# Substitutions in a minibinder against an archaeal KH domain-containing protein

The target is a KH domain-containing protein from Archaea.

Target sequence: MNTKVVFDINVLNIMKTFDNVTHAKLKDCIVEEEKIIFIVSENELSKAIGKNASNVKRLAEILKKKIKIVEFSSDTLKLIKNFIHPLKADNIYEENGIVVLESADSKVKGLLIGRAAQNLRKLEEYIRRYVDVKEIKVV

Starting binder sequence: MNKKEIMEEYGKMAIDFILEAAEKEDGPGLFSGGYNPSPLEPVIEEELDKNPNMTKEEALEFIKKKLDEYAKFIKKIDEERKQ

Backbone model:
């Protein structure tokens, strides 16, 4: 499928604000009604957060949204681990385009899945920006 | 203090923090809420590194204080957004 997206001028202004505040290398941003997820290059996470989380706090104040910083990885399983942080799966593996997150902790499973699998579907949507995954499952 | 043990306790507190926010916000918490306290992790690690003689009790109290401050900050951001 060939999907071409025209960049929203609002998104470009948000990316410029991120650069001005953090000077960290940004790969992508996902803008939602209540939050923004900034995807930064490898080894840029601490720079993006800033000392005492100062950069995250400043971004939230300027953009009037909740901020999440995620470190990019070309390894699909590592990227998923980074997106779900601070939650941790007991095991993560991939078979035939299906990624499986294993957790014995019912609280962690509940948060990974969310109501009506909403969190799990959002995770799939975010990862599909970078990698073609068929499904993400929690067991 | 044992830094590894303290960071493990922080991890549990962060999960509970996310659960409490998800219950109050009627949302998934993990991806949609700003109540994910992951930006505090390097702040906590730096404080533990600077104060190796801190007791476990003092370290956990510091973490609790930071989580409470972050929750108040996020609530302020939400209120300003809705204005």
């Amino acid at each position: 499928m060939n999907t071409k997206v025209v960049f929203d001028i609002n998104v470009l202004n948000i990316m410029k604000t991120f650069d001005n505040v953090t000077h960290a290398k940004l790969k992508d941003c996902i803008v939602e009604e209540e939050k923004i997820i900034f995807i930064v290059s490898e080894n840029e996470l601490s720079k993006a957060i800033g000392k005492n989380a100062s950069n995250v706090k400043r971004l939230a104040e300027i953009l009037k949204k909740k901020i999440k910083i995620v470190e990019f990885s070309s390894d699909t399983l590592k990227l998923i681990k980074n997106f779900i942080h601070p939650l941790k799966a007991d095991n993560i593996y991939e078979e035939n385009g299906i990624v499986v997150l294993e957790s014995a902790d019912s609280k962690v499973k509940g948060l990974l899945i969310g109501r009506a699998a909403q969190n799990l579907r959002k995770l799939e949507e975010y990862i599909r920006r970078y990698v073609d995954v068929k499904e993400i499952k929690v067991v | 203090m044992n830094k590894k043990e303290i960071m493990e306790e922080y991890g549990k507190m962060a999960i509970d923090f996310i659960l409490e926010a998800a219950e109050k916000e009627d949302g998934p918490g993990l991806f949609s809420g700003g109540y994910n306290p992951s930006p505090l992790e390097p702040v906590i690690e730096e404080e533990l590194d600077k104060n190796p003689n801190m007791t476990k009790e003092e370290a956990l109290e510091f973490i609790k204080k930071k989580l409470d401050e972050y929750a108040k900050f996020i609530k302020k951001i939400d209120e300003e957004r809705k204005q």

All structures and changes in binding described here are computed predictions, not measurements.

## Trial 1: Ile15→Val and Pro42→Tyr

Against the parent (the best design so far, here the starting binder), Ile15→Val with Pro42→Tyr is predicted to bind more strongly. In the binder's first helix, Ile15 rests against target Leu87, whereas the shorter Val15 meets Val108. In the second helix, Pro42 contacts target Ile49, and the larger Tyr42 reaches both Ile49 and Leu45. Binder Glu41 also settles against target His85. The aromatic ring plausibly covers more nonpolar surface, but neither substitution can be credited alone. Both are carried forward.

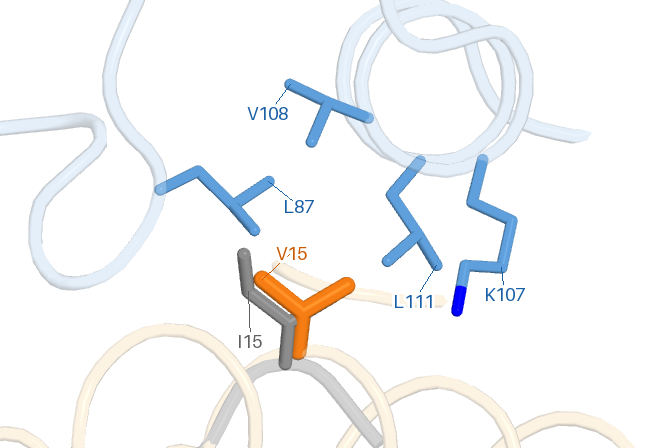
Ile15→Val near target Leu87, Lys107, Val108 and Leu111, with the old side chain gray, the new one orange and target residues blue. These views use one predicted model apiece and draw its polar contacts as dashes; the text goes by what most predictions agree on, which may be fewer bonds.

## Trial 2: Glu46→Trp

The computed call on Glu46→Trp is unfavorable for binding. Glu46, in the second helix, only grazes target Lys51 and Asn52. Trp46 lies against Lys51, but a hydrogen bond from binder Lys66 to target Asn52 disappears. The added bulk may not repay the loss of that bond and of a negative charge near a lysine. The parent stays.

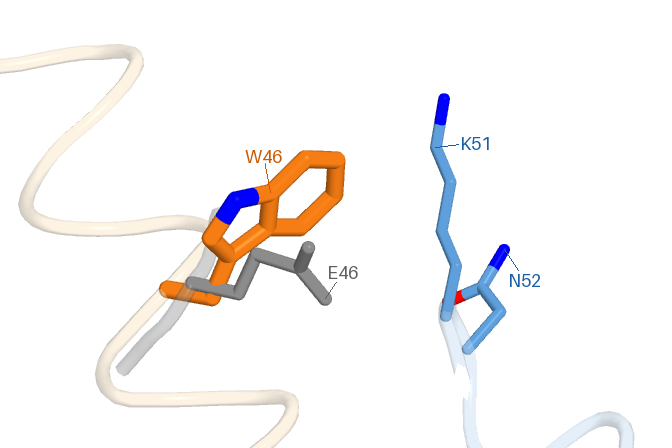
Glu46→Trp with target Lys51 and Asn52.

## Trial 3: Ser32→Glu

With Ser32→Glu, the binder is predicted to hold the target about as tightly as the parent does. Ser32, in the loop between the first two helices, brushes target Lys35. Glu32 makes a backbone hydrogen bond to Lys35 and a salt bridge with target Lys66, but sits near the negative target Glu34. Binder Ile18 also loses its contact with target Pro86, and binder Asp26 its salt bridge with target Arg115. Gains and losses seem to cancel, and Ser32 is retained.

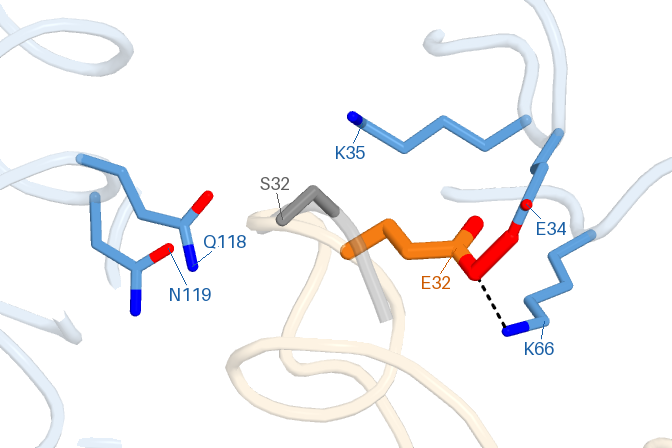
Ser32→Glu with target Glu34, Lys35, Lys66, Gln118 and Asn119.

## Trial 4: Ile74→Glu

Should Ile74→Glu be adopted, the target is expected to be held far more tightly. Both side chains lie against target Lys66 from the binder's third helix. Elsewhere, binder Phe31 gains contact with target Lys122, and binder Tyr42 trades target Leu45 for Ser46. A carboxylate probably suits the neighboring lysine better than a hydrocarbon does, although no salt bridge from Glu74 appears and the contacts do not fully explain the size of the gain. Glu74 joins the parent.

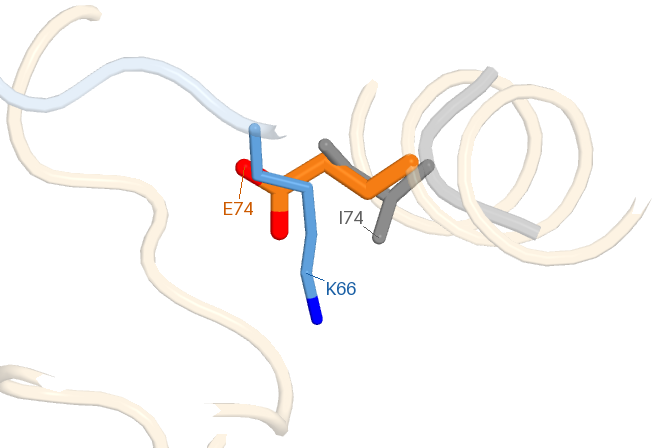
Ile74→Glu with target Lys66.

## Trial 5: Ile18→Arg

The predicted change in binding for Ile18→Arg is a large decrease. Ile18, in the first helix, sits against the nonpolar target residues Pro86 and Leu111, and Arg18 keeps only Leu111. New contacts form elsewhere, from the backbone of binder Phe31 to target Lys35, from Asn36 to target Lys68 and from Pro39 to target Ile49, but they do not compensate. A long, charged side chain is likely a poor fit for this hydrophobic patch. Ile18 stays.

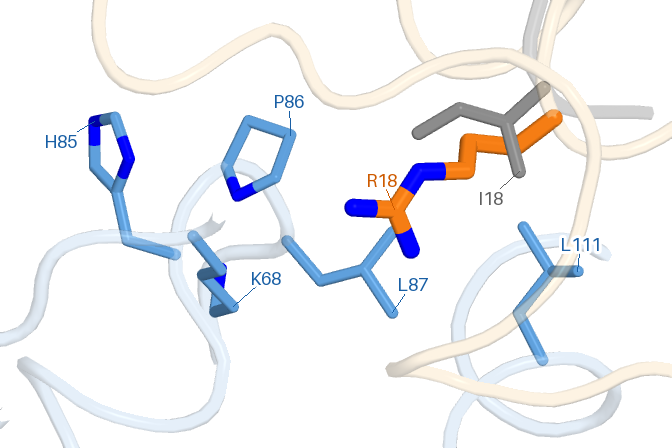
Ile18→Arg with target Lys68, His85, Pro86, Leu87 and Leu111.

## Trial 6: Ser32→Asn and Gly34→Gln

With Ser32→Asn and Gly34→Gln applied, modelled binding is reduced. In the binder's loop, Asn32 exchanges the serine's faint contacts with target Glu34 and Lys35 for a hydrogen bond to target Gln118. Gly34 makes a backbone hydrogen bond to target Lys66, which Gln34 only skims. Glycine may permit a backbone shape that brings the loop up to this target strand, though the two effects cannot be separated. Neither substitution is kept.

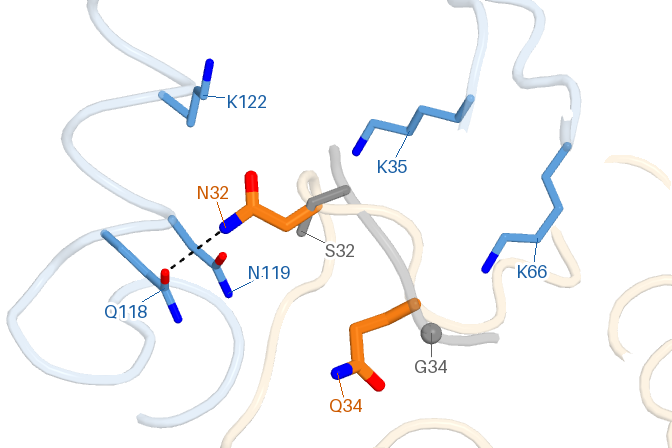
Ser32→Asn and Gly34→Gln with target Lys35, Lys66, Gln118, Asn119 and Lys122.

## Trial 7: Asn36→Asp

Compared with the parent, Asn36→Asp gives stronger predicted binding. Asn36, in the same loop, makes only glancing contact with target Lys35, Lys68, His85 and Pro86. Asp36 forms salt bridges with Lys35 and Lys68, both on target strands. The two side chains are nearly the same shape, so the gain most likely comes from the added negative charge. Asp36 is carried forward.

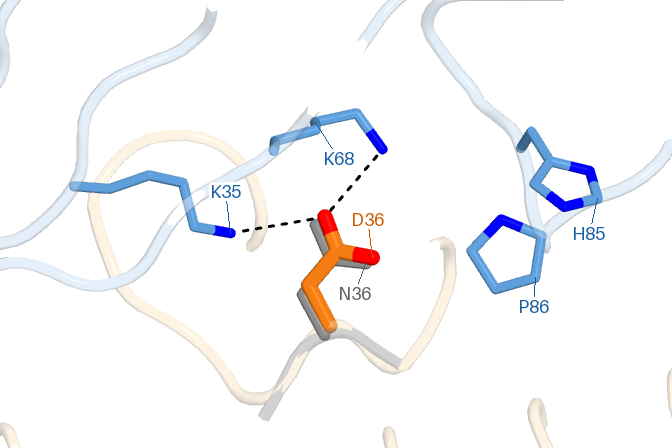
Asn36→Asp with target Lys35, Lys68, His85 and Pro86.

## Trial 8: Phe31→Glu

For Phe31→Glu, the predicted effect on binding is strongly unfavorable. From the binder's loop, Phe31 nestles among target Phe83, Ile84, Leu123 and Tyr126, and also meets Lys68, Asn119 and Lys122. With Glu31, the binder cannot be placed reliably on the target, so no new contacts can be described. The site has lysines, but much of it is nonpolar, and burying a carboxylate there would probably be costly. The parent is unchanged.

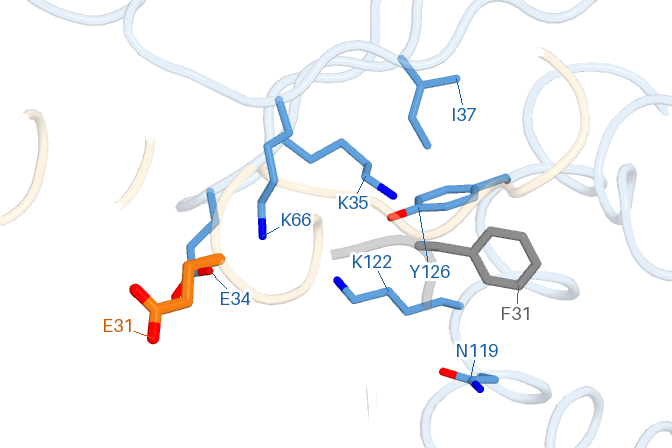
Phe31→Glu laid onto the earlier design's pose, with target Glu34, Lys35, Ile37, Lys66, Asn119, Lys122 and Tyr126.

## Trial 9: Phe31→Gln

With Phe31→Gln, the binder is predicted to bind far less tightly. Again the phenylalanine is removed from its site among target Phe83, Ile84, Leu123 and Tyr126, and again no dependable arrangement of the complex emerges. Glutamine is uncharged, so charge alone is unlikely to explain the glutamate result. Both variants suggest that the site needs a large hydrophobic group. Phe31 stays.

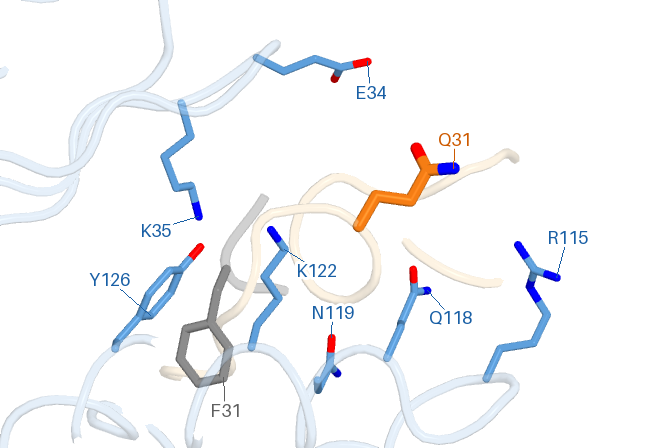
Phe31→Gln laid onto the earlier design's pose, with target Glu34, Lys35, Arg115, Gln118, Asn119, Lys122 and Tyr126.

## Trial 10: Phe73→Arg

If Phe73→Arg is adopted, the predicted hold on the target is far weaker. Phe73, in the third helix, spreads across Lys57, Ala60 and Glu61 on a target helix, while Arg73 retains only Lys57. Binder Asp36 loses its salt bridge with target Lys35, Glu41 its packing against target His85, and Ile77 its contact with target Glu61. The flat ring likely covers the alanine and its neighbors' aliphatic stems better than arginine can, and arginine also brings positive charge beside Lys57. Phe73 is retained.

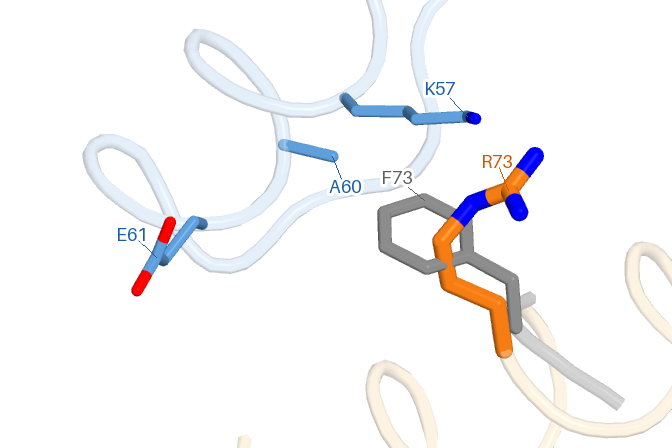
Phe73→Arg with target Lys57, Ala60 and Glu61.

## Trial 11: Phe31→Gln and Ile77→Trp

Phe31→Gln with Ile77→Trp produces a large decrease in computed binding. Gln31 gives up the phenylalanine's hydrophobic site and merely grazes target Lys35 and Lys68. In the third helix, Ile77 fits against target Ala60, Glu61, Lys64 and Lys65, but Trp77 meets only Lys64. Binder Pro39 gains target Ile49, while Asp36 loses its bridge to target Lys35 and Asp78 no longer rests against target Lys66. Phe31→Gln alone already causes a large predicted loss, so the tryptophan's own effect is unclear. Neither is kept.

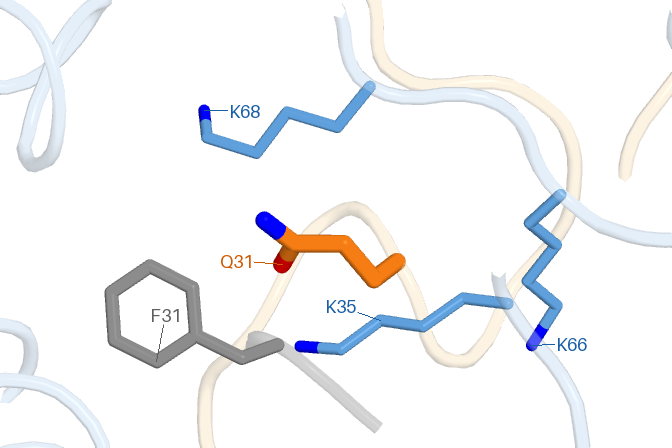
Phe31→Gln with target Lys35, Lys66 and Lys68, the old binder laid onto the new pose.

## Trial 12: Glu74→Lys and Ile77→Leu

With Glu74→Lys and Ile77→Leu in place, predicted binding is greatly reduced. Unlike Glu74, Lys74 makes no lasting contact with the target. Leu77 keeps target Ala60 and Glu61 but misses Lys64 and Lys65. Target Lys66 gains a salt bridge with binder Glu25, yet loses its packing with binder Asp78 and lies near the positive binder Arg81. The bridge from binder Asp36 to target Lys35 also goes. Charge repulsion around Lys66 is a plausible cause, but the leucine may contribute. The parent stays.

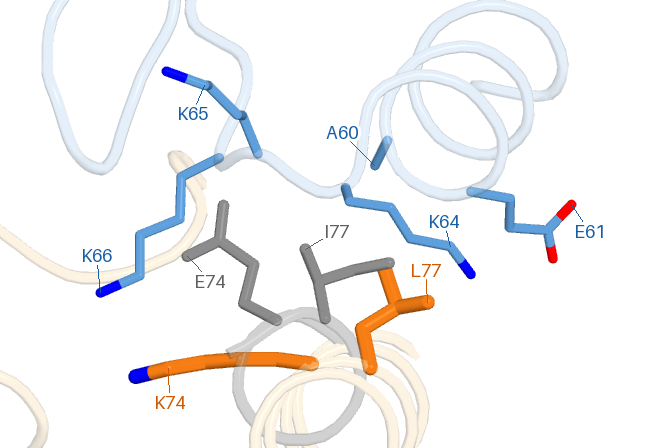
Ile77→Leu and Glu74→Lys with target Ala60, Glu61, Lys64, Lys65 and Lys66.

## Trial 13: Tyr10→Lys

Relative to the parent, Tyr10→Lys has weaker predicted binding. Tyr10, in the first helix, lightly contacts target Pro86, and Lys10 finds no stable partner on the target. Binder Glu41 loses its hydrogen bond to target His85. So little direct contact is lost that the effect may be indirect, perhaps through the way the binder's helices support one another. Tyr10 is retained.

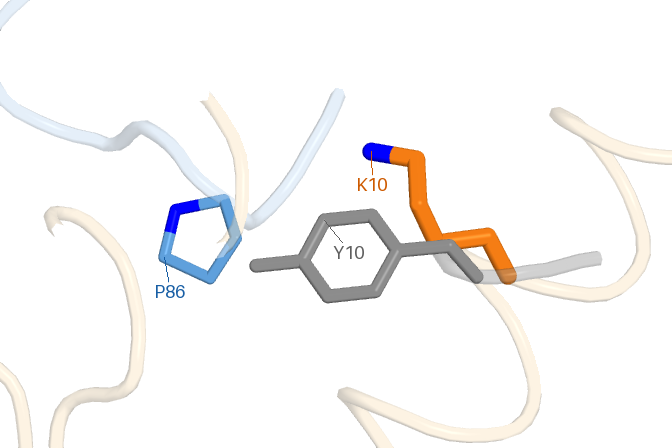
Tyr10→Lys with target Pro86.

## Trial 14: Asp16→Gln

The computed verdict on Asp16→Gln is roughly neutral for binding. Asp16, in the first helix, forms a salt bridge with target Lys107, which Gln16 only brushes. The bridge apparently contributes little, as is common for ion pairs exposed to water. With no clear gain, the parent keeps Asp16.

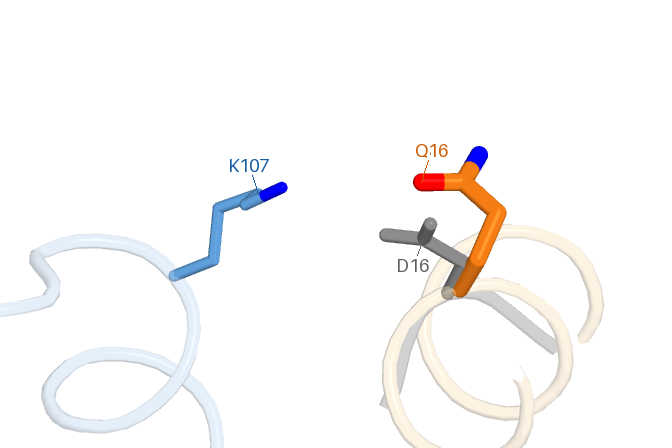
Asp16→Gln with target Lys107.

## Trial 15: Glu41→Thr and Glu74→Ala

With Glu41→Thr and Glu74→Ala, the binder is expected to bind far less tightly. In the second helix, Thr41 preserves both the hydrogen bond and the packing that Glu41 makes with target His85. Ala74 scarcely reaches target Lys66, and binder Asp36 loses its bridge to target Lys35. The contacts point toward position 74, in line with the earlier trials there, but both substitutions remove a negative charge and neither is tested alone. Both are dropped.

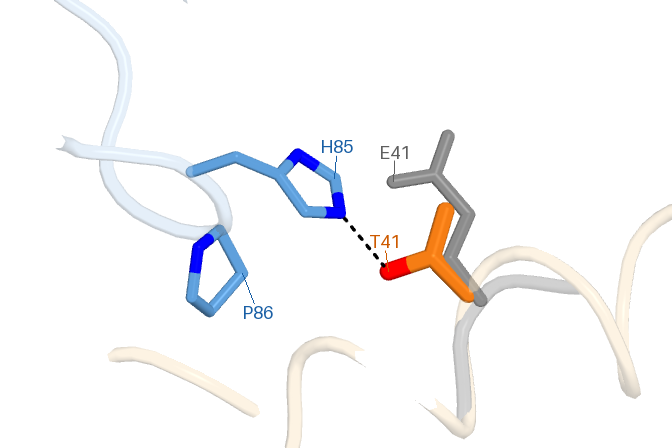
Glu41→Thr with target His85 and Pro86.

## Trial 16: Gly29→His

Were Gly29→His adopted, the target would be held more weakly, according to the prediction. Gly29, in the binder's loop, skims target Gln118 and Asn119, and His29 adds only a faint contact with target Lys35. Binder Leu30 gains contact with target Asn119, and Asp36 with target Lys68. These contacts do not explain the loss, which might reflect a loop shape that favors glycine. The parent stays.

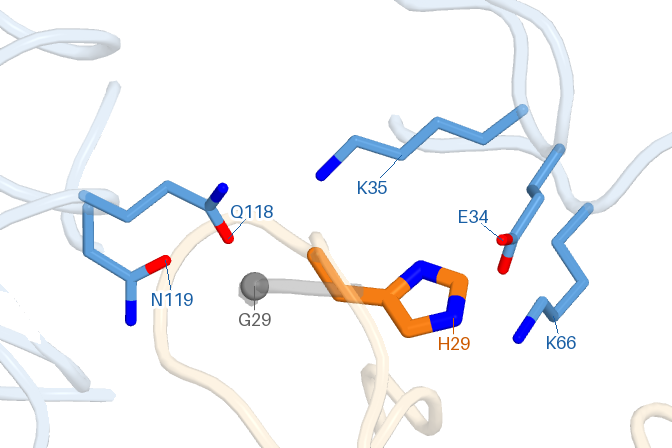
Gly29→His with target Glu34, Lys35, Lys66, Gln118 and Asn119.

## The final design

The best design is the one from trial 7, carrying Ile15→Val, Asn36→Asp, Pro42→Tyr and Ile74→Glu. It is predicted to bind far more strongly than the starting binder, and its interface is modelled with confidence.

Final binder sequence: MNKKEIMEEYGKMAVDFILEAAEKEDGPGLFSGGYDPSPLEYVIEEELDKNPNMTKEEALEFIKKKLDEYAKFEKKIDEERKQ

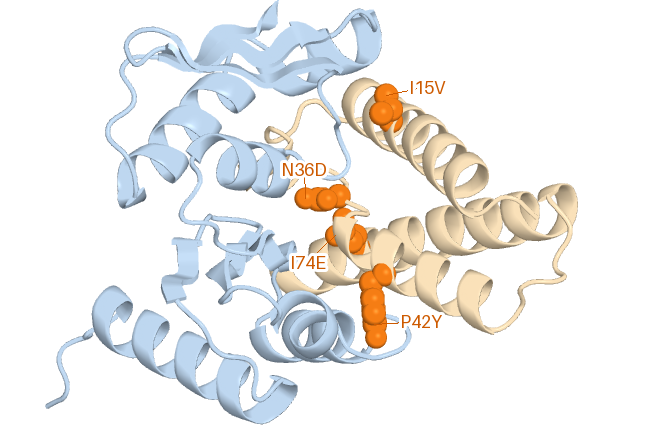
The whole final complex, with the target pale blue, the binder pale orange and the side chains that differ from the start as orange spheres.

## What this target wants from a binder

The predictions favor hydrophobic anchors on the binder: an aromatic ring at position 31 among target Phe83, Ile84, Leu123 and Tyr126, an aliphatic side chain at 18 against target Pro86 and Leu111, and a ring at 73 over target Lys57, Ala60 and Glu61. Binder Ile77 contacts more of the target than either replacement, and Val15 and Tyr42 help as a pair, though none of these is tested alone.

They also favor well-placed acidic side chains: Glu74 beside target Lys66, and Asp36 bridging target Lys35 and Lys68. Not every salt bridge pays, since adding one at binder position 32 or removing one at 16 leaves predicted binding about the same.

The changes to avoid are polar or charged replacements for the anchors, lysine in place of Tyr10 and tryptophan in place of Glu46. The predictions also lean toward keeping the charge at 74 and the loop glycines at 29 and 34, although the losses at 74 and 34 come from paired substitutions.